# Antibody design against a lysozyme inhibitor LprI-like protein

The target is a lysozyme inhibitor LprI-like N-terminal domain-containing protein from Methylobacteriaceae.

Target sequence: MRTLFLALALSLAAASPAAAASFACAKAETPDEKTICDTRALNDLDVEMAVRFDILKDLLPMGNRTKMQDDQEAWLKDRRACGADVACLTAAYEGRLKVLRGVLSEFAKQGGQ

Starting antibody Fv, with heavy (HC) and light (LC) chains each numbered sequentially: VH: QVQLVQSGAEVKKPGASVKVSCKASGYTITSYPTSWVRQAPGQGLEWMGVILRSGSPSYAQKLQGRVTMTTDTSTSTAYMELRSLRSDDTAVYYCARYRDKRSDVWGQGTTVTVSS VL: DIQMTQSPSSLSASVGDRVTITCRASEDIENYLSWYQQKPGKAPKLLIYAATSLQTGVPSRFSGSGSGTDFTLTISSLQPEDFATYYCQQVYNGRTFGQGTKLEIK

Structure prediction before any mutation:
Amino acid sequence: MRTLFLALALSLAAASPAAAASFACAKAETPDEKTICDTRALNDLDVEMAVRFDILKDLLPMGNRTKMQDDQEAWLKDRRACGADVACLTAAYEGRLKVLRGVLSEFAKQGGQ
Amino acid sequence: QVQLVQSGAEVKKPGASVKVSCKASGYTITSYPTSWVRQAPGQGLEWMGVILRSGSPSYAQKLQGRVTMTTDTSTSTAYMELRSLRSDDTAVYYCARYRDKRSDVWGQGTTVTVSS
Amino acid sequence: DIQMTQSPSSLSASVGDRVTITCRASEDIENYLSWYQQKPGKAPKLLIYAATSLQTGVPSRFSGSGSGTDFTLTISSLQPEDFATYYCQQVYNGRTFGQGTKLEIK
């Protein structure tokens, strides 16, 4: 009558390869990617950024979509320039999220055109 | 053809502020991050911070709260403002274009002298 | 913060000599290391980036080696114009310079 205590020690620690949603943490190679995977707040920002980016990619006309994708590639160079610096990475994500929220706001103001 | 041209020398009193400009020609300032570096007389190079191409800055910890870095896309110019100046802020201030693990283009430097 | 320690702080050498300057990082910085040359009254000039990559326009007598924590700048045959101060910089986490190595020509 002592067999039931094993199942709950498994804790979340092992299960959260929470993949930063824009890339798989198992494949993290650069200092910025490794740091995002090791820092919960940065991981959460990456998830928000990836979701907003994917939604906008589905909503926007082809021309706006291409610009948004080019801007994302350019922004990734900014993120990579931060290296492992958590403060720099945080600032980069917050700036990107402000831009993506603005793109959605502008799209909505034009009636979804 | 690519170059960074900085504003001229400045003399300031303790407690004042200084704003150094760094104008890019041959490229657009928002195409790359811009680093700021200073060098006190007879001393080595000290990194101050970087402004990312998006306009998001990141500062060296010892300068947090005293420094502001900005860009003006319309004039292709980066700015660094240092506030509450002290005598140990006397230095030559450099801007540099950052790309791919390196600072490949440097401004000529701006001498800032802080004296009573 | 990642500290960068250069060695030696200064040295004297003759034209034609092989010169070696070392840089040690307090943490593993992979290959996120660059080398700069600075002459008196002038801005730094990039020589080597990514530990081993020669910047365009830099003479091939300059080379970089190392990874992780230990890095070396080598000048294979010293020229009169190589009199300068040399700095390493890490760009792995923040950006930190070594204290510099002053190279004097005898």

Nothing was tested experimentally; all structures and effects on binding are computed predictions.

## Mutant 1: HC Val52, LC Phe32

What happens with valine in place of HC Leu52 and phenylalanine in place of LC Tyr32?

Result: Computed binding drops sharply, and the starting design remains the incumbent. HC Leu52 rests against target Asp78 and Cys88, and LC Tyr32 against target Pro31. The mutant cannot be placed reliably, so its contacts are unknown.

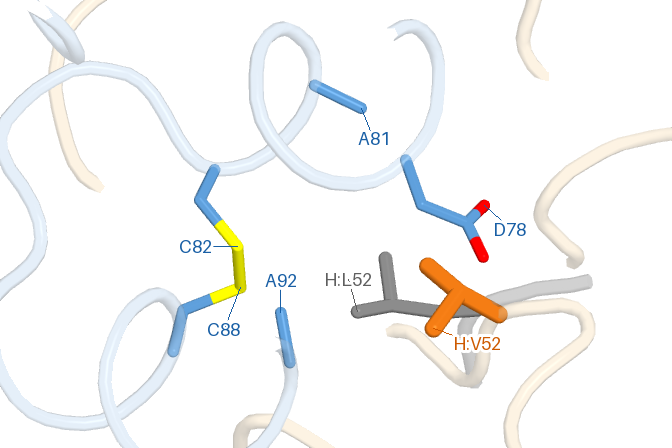
Valine (orange) in place of HC Leu52 (gray), overlaid on the earlier pose, with target Asp78, Cys82 and Cys88 (blue). In every panel, a dashed line is a polar contact in that particular model; a bond that most other predictions lack is treated as absent in the text.

## Mutant 2: HC Gly56, LC His93

How do glycine in place of HC Ser56 and histidine in place of LC Asn93 fare?

Result: Predicted affinity is much lower, so both are discarded. In the incumbent, HC Ser56 grazes target Ala91 and Gly95, while LC Asn93 lies against target Ala84. The mutant's position is too uncertain to reveal a cause.

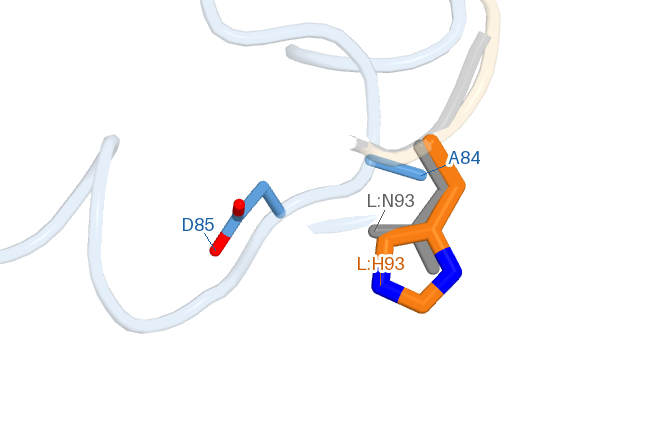
Histidine in place of LC Asn93, with target Ala84 and Asp85.

## Mutant 3: HC Ile53, Phe98, Asp99

What follows from isoleucine in place of HC Arg53, phenylalanine in place of HC Tyr98 and aspartate in place of HC Arg99?

Result: Computed binding goes up, and this becomes the incumbent. Isoleucine gives up arginine's salt bridge to target Asp78 but keeps the backbone hydrogen bond, and its packing extends from target Ala74 and Asp78 to Lys77. HC Phe98 meets target Ala81 as tyrosine did, and HC position 99 makes no lasting contact either way. A nonpolar side chain may suit this stretch of helix, though no change is isolated.

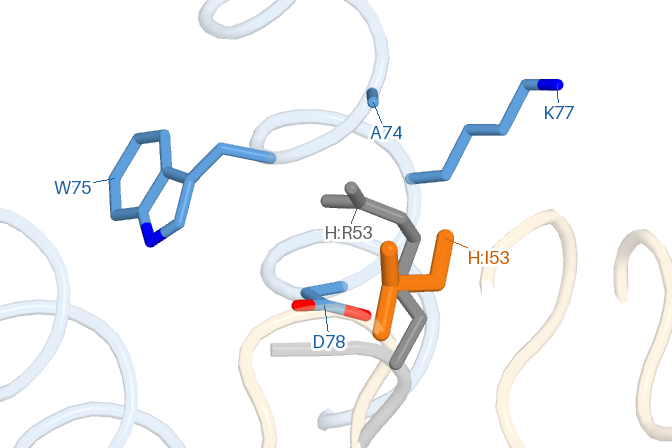
Isoleucine in place of HC Arg53, with target Ala74, Trp75, Lys77 and Asp78.

## Mutant 4: HC Tyr31, LC Arg94

What about tyrosine in place of HC Ser31 and arginine in place of LC Gly94?

Result: Predicted affinity is about the same, and the incumbent stays. Where the old residues made only glancing contact, tyrosine forms a backbone hydrogen bond to target Lys77 and arginine a salt bridge with target Asp85. HC Ser58 also gains a hydrogen bond to that aspartate. These polar bonds may merely repay the cost of displacing water.

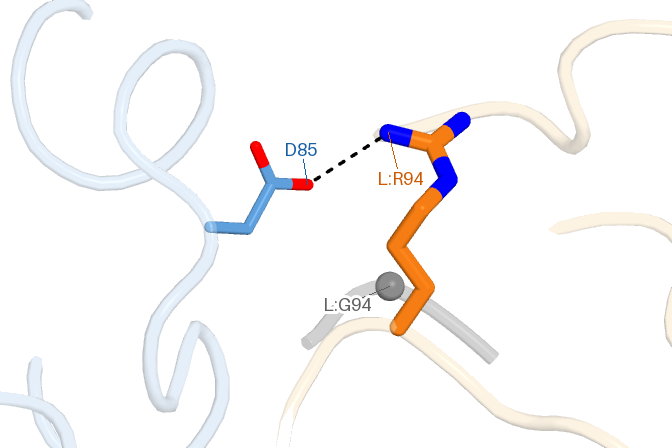
Arginine in place of LC Gly94, with target Asp85.

## Mutant 5: HC Tyr53, HC Arg54, LC Lys93

What comes of tyrosine in place of HC Ile53, arginine in place of HC Ser54 and lysine in place of LC Asn93?

Result: Computed binding goes down, and none is kept. Tyrosine loses the packing against target Ala74 and Lys77. Arginine trades serine's side-chain hydrogen bond to target Asp78 for a salt bridge with target Asp71, while lysine adds contact with target Asp85. The losses along the helix may outweigh these gains.

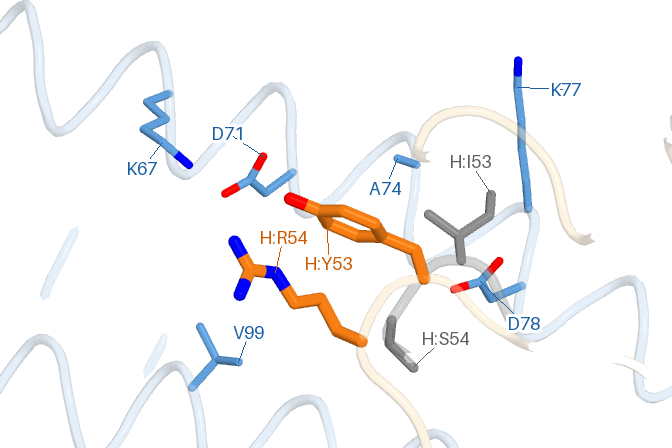
Tyrosine and arginine in place of HC Ile53 and Ser54, with target Asp71, Ala74, Lys77 and Asp78.

## Mutant 6: HC Thr31, LC Ser32

How do threonine in place of HC Ser31 and serine in place of LC Tyr32 compare?

Result: Computed binding holds roughly level, so the incumbent stands. Threonine gains a backbone hydrogen bond to target Lys77, and LC Asn93 reaches target Asp85. The small serine only brushes target Pro31, where the tyrosine packed. Gains and losses may cancel.

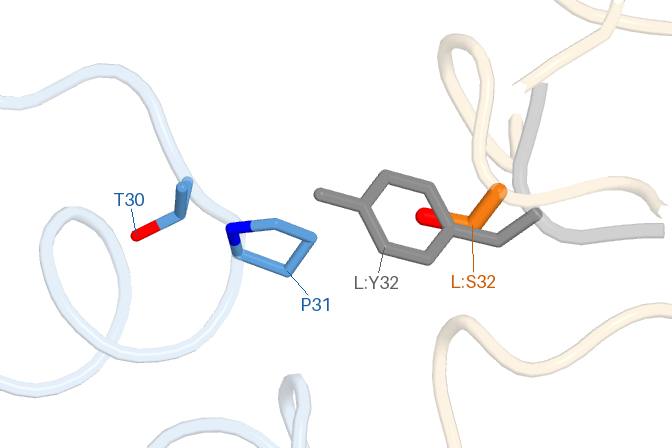
Serine in place of LC Tyr32, with target Thr30 and Pro31.

## Mutant 7: HC Phe53, Leu98

What do phenylalanine in place of HC Ile53 and leucine in place of HC Phe98 do?

Result: The pair lowers predicted affinity and is set aside. HC Phe53 picks up target Trp75 but loses Lys77, and HC Leu98 scarcely reaches target Ala81. An aromatic ring at HC position 98 may cover that small alanine better, but either change could be responsible.

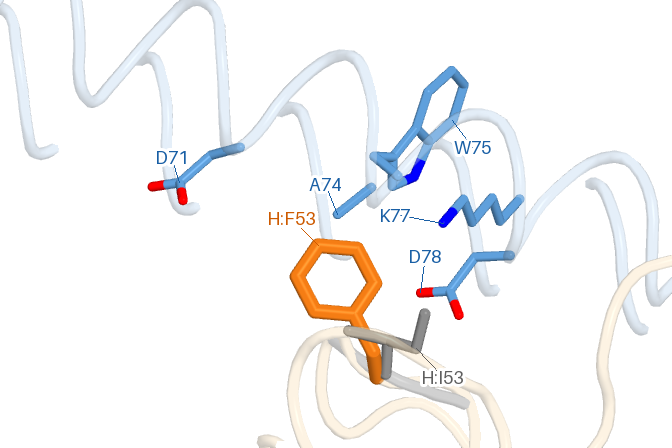
Phenylalanine in place of HC Ile53, with target Ala74, Trp75, Lys77 and Asp78.

## Mutant 8: HC Phe52, LC Ser93

What is the effect of phenylalanine in place of HC Leu52 and serine in place of LC Asn93?

Result: Predicted affinity hardly moves, and neither is adopted. In this incumbent, leucine sits against target Asp78; the larger phenylalanine also reaches target Ala81, Cys82 and Cys88. Serine preserves the contact with target Ala84. There appears to be room for a ring, though the pair brings no net benefit.

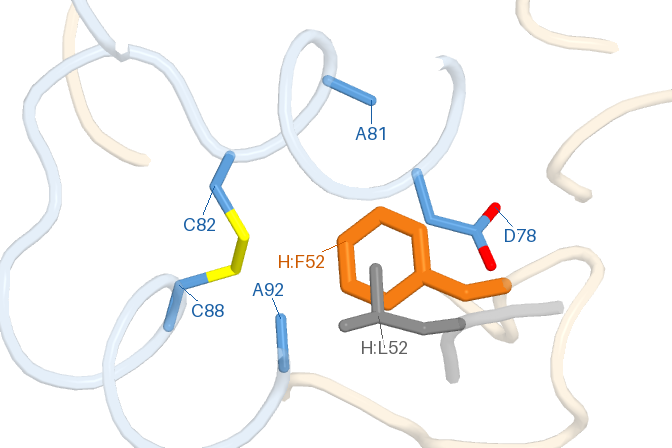
Phenylalanine in place of HC Leu52, with target Asp78, Ala81, Cys82 and Cys88.

## Mutant 9: HC Trp57, Phe103

What happens with tryptophan in place of HC Pro57 and phenylalanine in place of HC Ser103?

Result: Predicted affinity is higher, making this the incumbent. Neither old residue contacts the target consistently. Tryptophan only skims target Ala91, and phenylalanine finds no steady partner, so the contacts do not explain the gain.

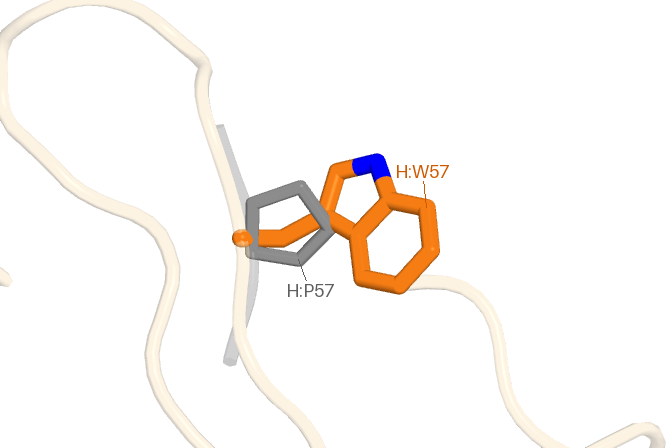
Tryptophan in place of HC Pro57, with no target residue near enough to show.

## Mutant 10: HC Ile52, Lys58

How do isoleucine in place of HC Leu52 and lysine in place of HC Ser58 fare?

Result: Computed binding falls steeply, and the incumbent stays. Both old residues lie against target Cys88, with leucine also meeting Asp78. No dependable complex emerges for the mutant. Isoleucine, like valine in mutant 1, branches close to the backbone and may fit poorly here, although lysine could also contribute.

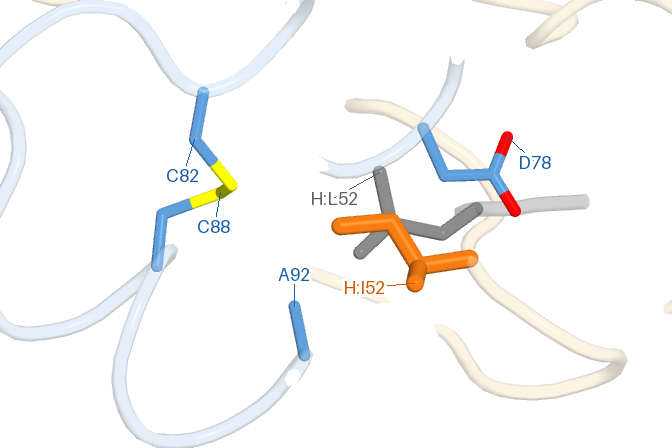
Isoleucine in place of HC Leu52, with target Asp78, Cys82, Cys88 and Ala92.

## Mutant 11: HC Arg53, LC Gln95

What about arginine in place of HC Ile53 and glutamine in place of LC Arg95?

Result: The pair is dropped, with far lower predicted affinity. HC Arg53 restores the salt bridge to target Asp78 and hydrogen-bonds to the backbone of target Ala74, but loses the packing against Lys77. Glutamine loses the hydrogen bond from LC Arg95 to the backbone of target Ala81. New contacts from HC Leu52 to target Cys82 and HC Ser58 to target Asp85 apparently cannot compensate.

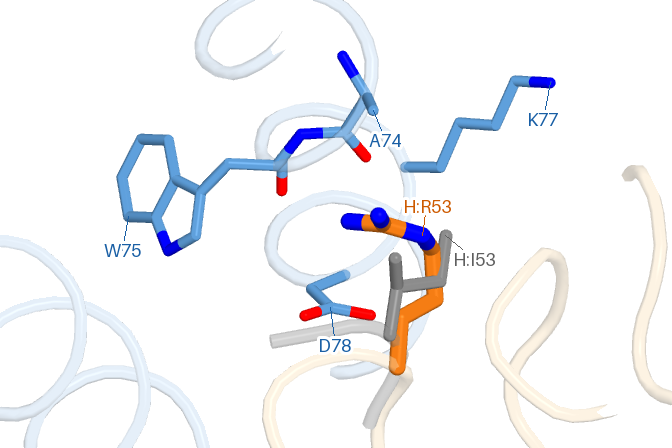
Arginine in place of HC Ile53, with target Ala74, Trp75, Lys77 and Asp78.

## Mutant 12: HC Val53, LC Ala93

What follows from valine in place of HC Ile53 and alanine in place of LC Asn93?

Result: Computed binding goes down greatly, so neither is kept. Valine, one carbon smaller, holds on to target Asp78 but no longer packs against Ala74 or Lys77. Alanine still meets target Ala84. Isoleucine's extra reach may matter, though the LC change could share the blame.

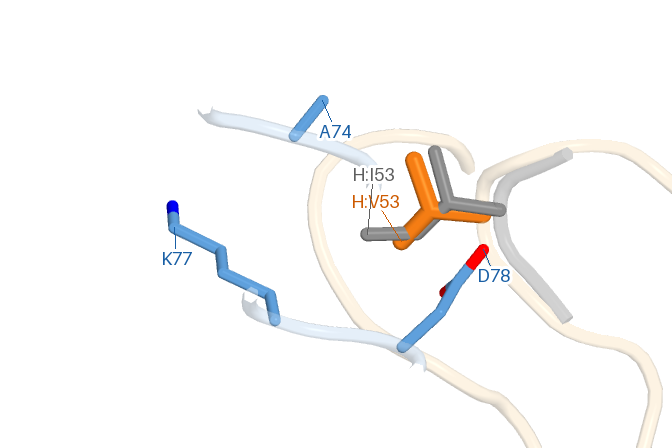
Valine in place of HC Ile53, with target Ala74, Lys77 and Asp78.

## Mutant 13: HC Gly31, HC Ile52, LC Leu30

What comes of glycine in place of HC Ser31, isoleucine in place of HC Leu52 and leucine in place of LC Glu30?

Result: Predicted affinity is much lower, and the incumbent holds. The mutant has no trustworthy placement. Leucine cannot form the salt bridge that LC Glu30 makes with target Lys34, and isoleucine may disturb packing at target Asp78 and Cys88. HC Ser31 has only faint contact with target Lys77 to lose.

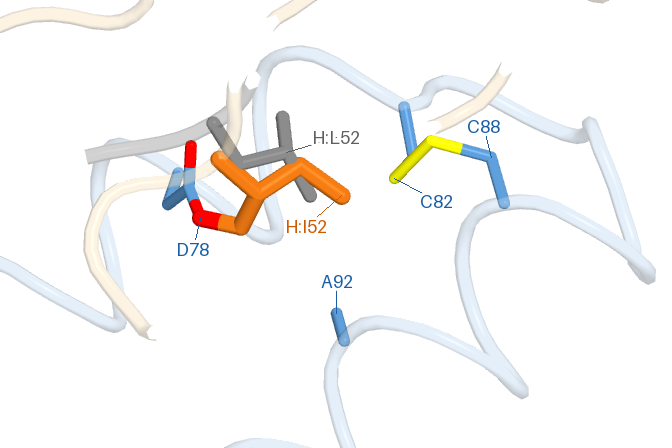
Isoleucine in place of HC Leu52, with target Asp78, Cys82, Cys88 and Ala92.

## Mutant 14: LC Asn94, Lys95

How do asparagine in place of LC Gly94 and lysine in place of LC Arg95 compare?

Result: Computed binding rises, and both changes join the incumbent. Lysine keeps the hydrogen bond to the backbone of target Ala81, while asparagine, like glycine, just grazes target Asp85. Elsewhere, HC Leu52 gains packing against target Cys82, and LC Asn93 against target Asp85, suggesting that the loops settle more snugly.

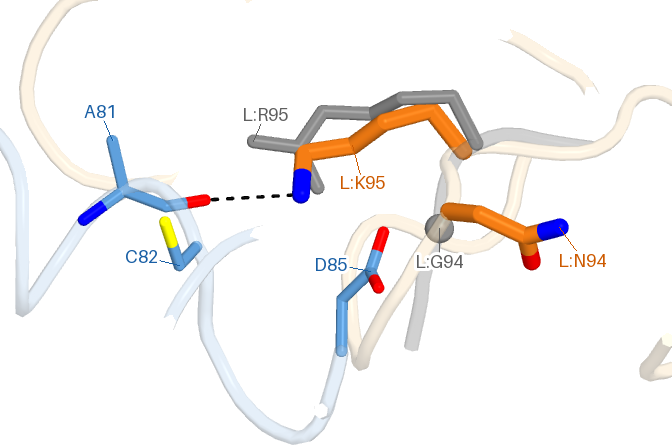
Asparagine and lysine in place of LC Gly94 and Arg95, with target Ala81, Cys82 and Asp85.

## Mutant 15: HC Arg53, LC Gln95

What do arginine in place of HC Ile53 and glutamine in place of LC Lys95 do?

Result: Predicted affinity ends up far lower, and the incumbent remains. As in mutant 11, arginine exchanges packing against target Lys77 for polar bonds to target Ala74 and Asp78. Glutamine, shorter than lysine and uncharged, loses the bond to target Ala81 and makes no stable contact. The two effects cannot be separated.

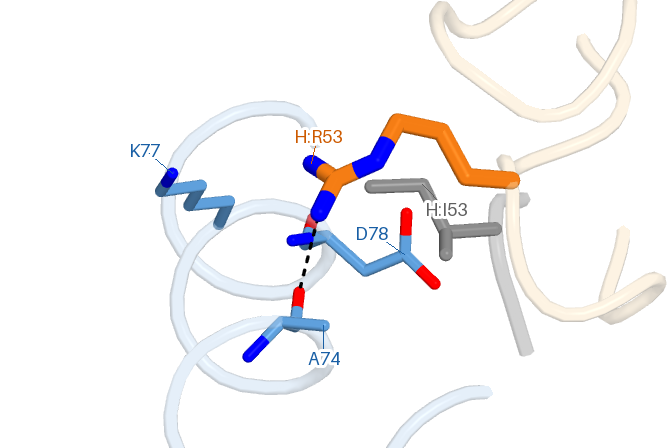
Arginine in place of HC Ile53, with target Ala74, Lys77 and Asp78.

## The final design

Mutant 14 is the best overall, with far higher predicted affinity than the start. It carries HC Ile53, Trp57, Phe98, Asp99 and Phe103, plus LC Asn94 and Lys95, and its interface is modelled with confidence.

Final sequence: VH: QVQLVQSGAEVKKPGASVKVSCKASGYTITSYPTSWVRQAPGQGLEWMGVILISGSWSYAQKLQGRVTMTTDTSTSTAYMELRSLRSDDTAVYYCARFDDKRFDVWGQGTTVTVSS VL: DIQMTQSPSSLSASVGDRVTITCRASEDIENYLSWYQQKPGKAPKLLIYAATSLQTGVPSRFSGSGSGTDFTLTISSLQPEDFATYYCQQVYNNKTFGQGTKLEIK

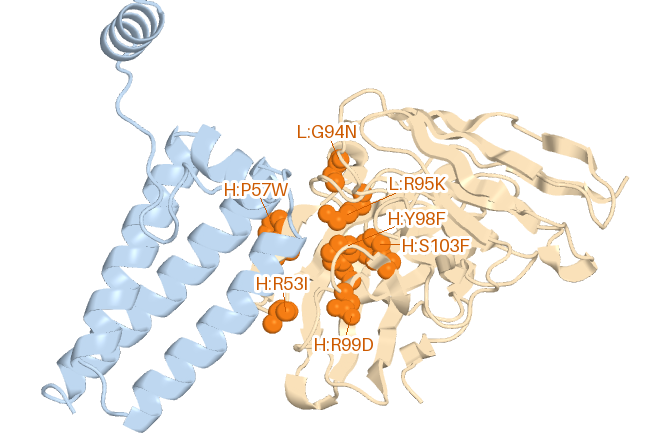
The final complex, with the target pale blue, the binder pale orange and side chains that differ from the start as orange spheres.

## What this target wants

Every mutant combines changes, so preferences at single positions are inferences.

Along the target helix bearing Ala74, Lys77 and Asp78, the predictions favor nonpolar isoleucine at HC position 53 and a small hydrogen-bonding serine at HC position 54. Leucine at HC position 52 covers target Asp78, Cys82, Cys88 and Ala92, with phenylalanine apparently tolerated. Nearby, the small HC Ser56 and Ser58 meet target Ala91 and Cys88, respectively.

At target Ala81, the predictions favor an aromatic ring at HC position 98, alongside HC Pro33, and a long, positively charged hydrogen-bond donor at LC position 95. The best design also keeps acidic LC Glu30 opposite target Lys34, aromatic LC Tyr92 against target Pro31 and Ala84, and LC Asn93 against target Ala84 and Asp85.

The predictions argue against valine or isoleucine at HC position 52, replacements for HC Ile53 that lose target Lys77, and glutamine at LC position 95, at least alongside HC Arg53. They favor preserving close packing and bonds to the target's backbone over adding salt bridges.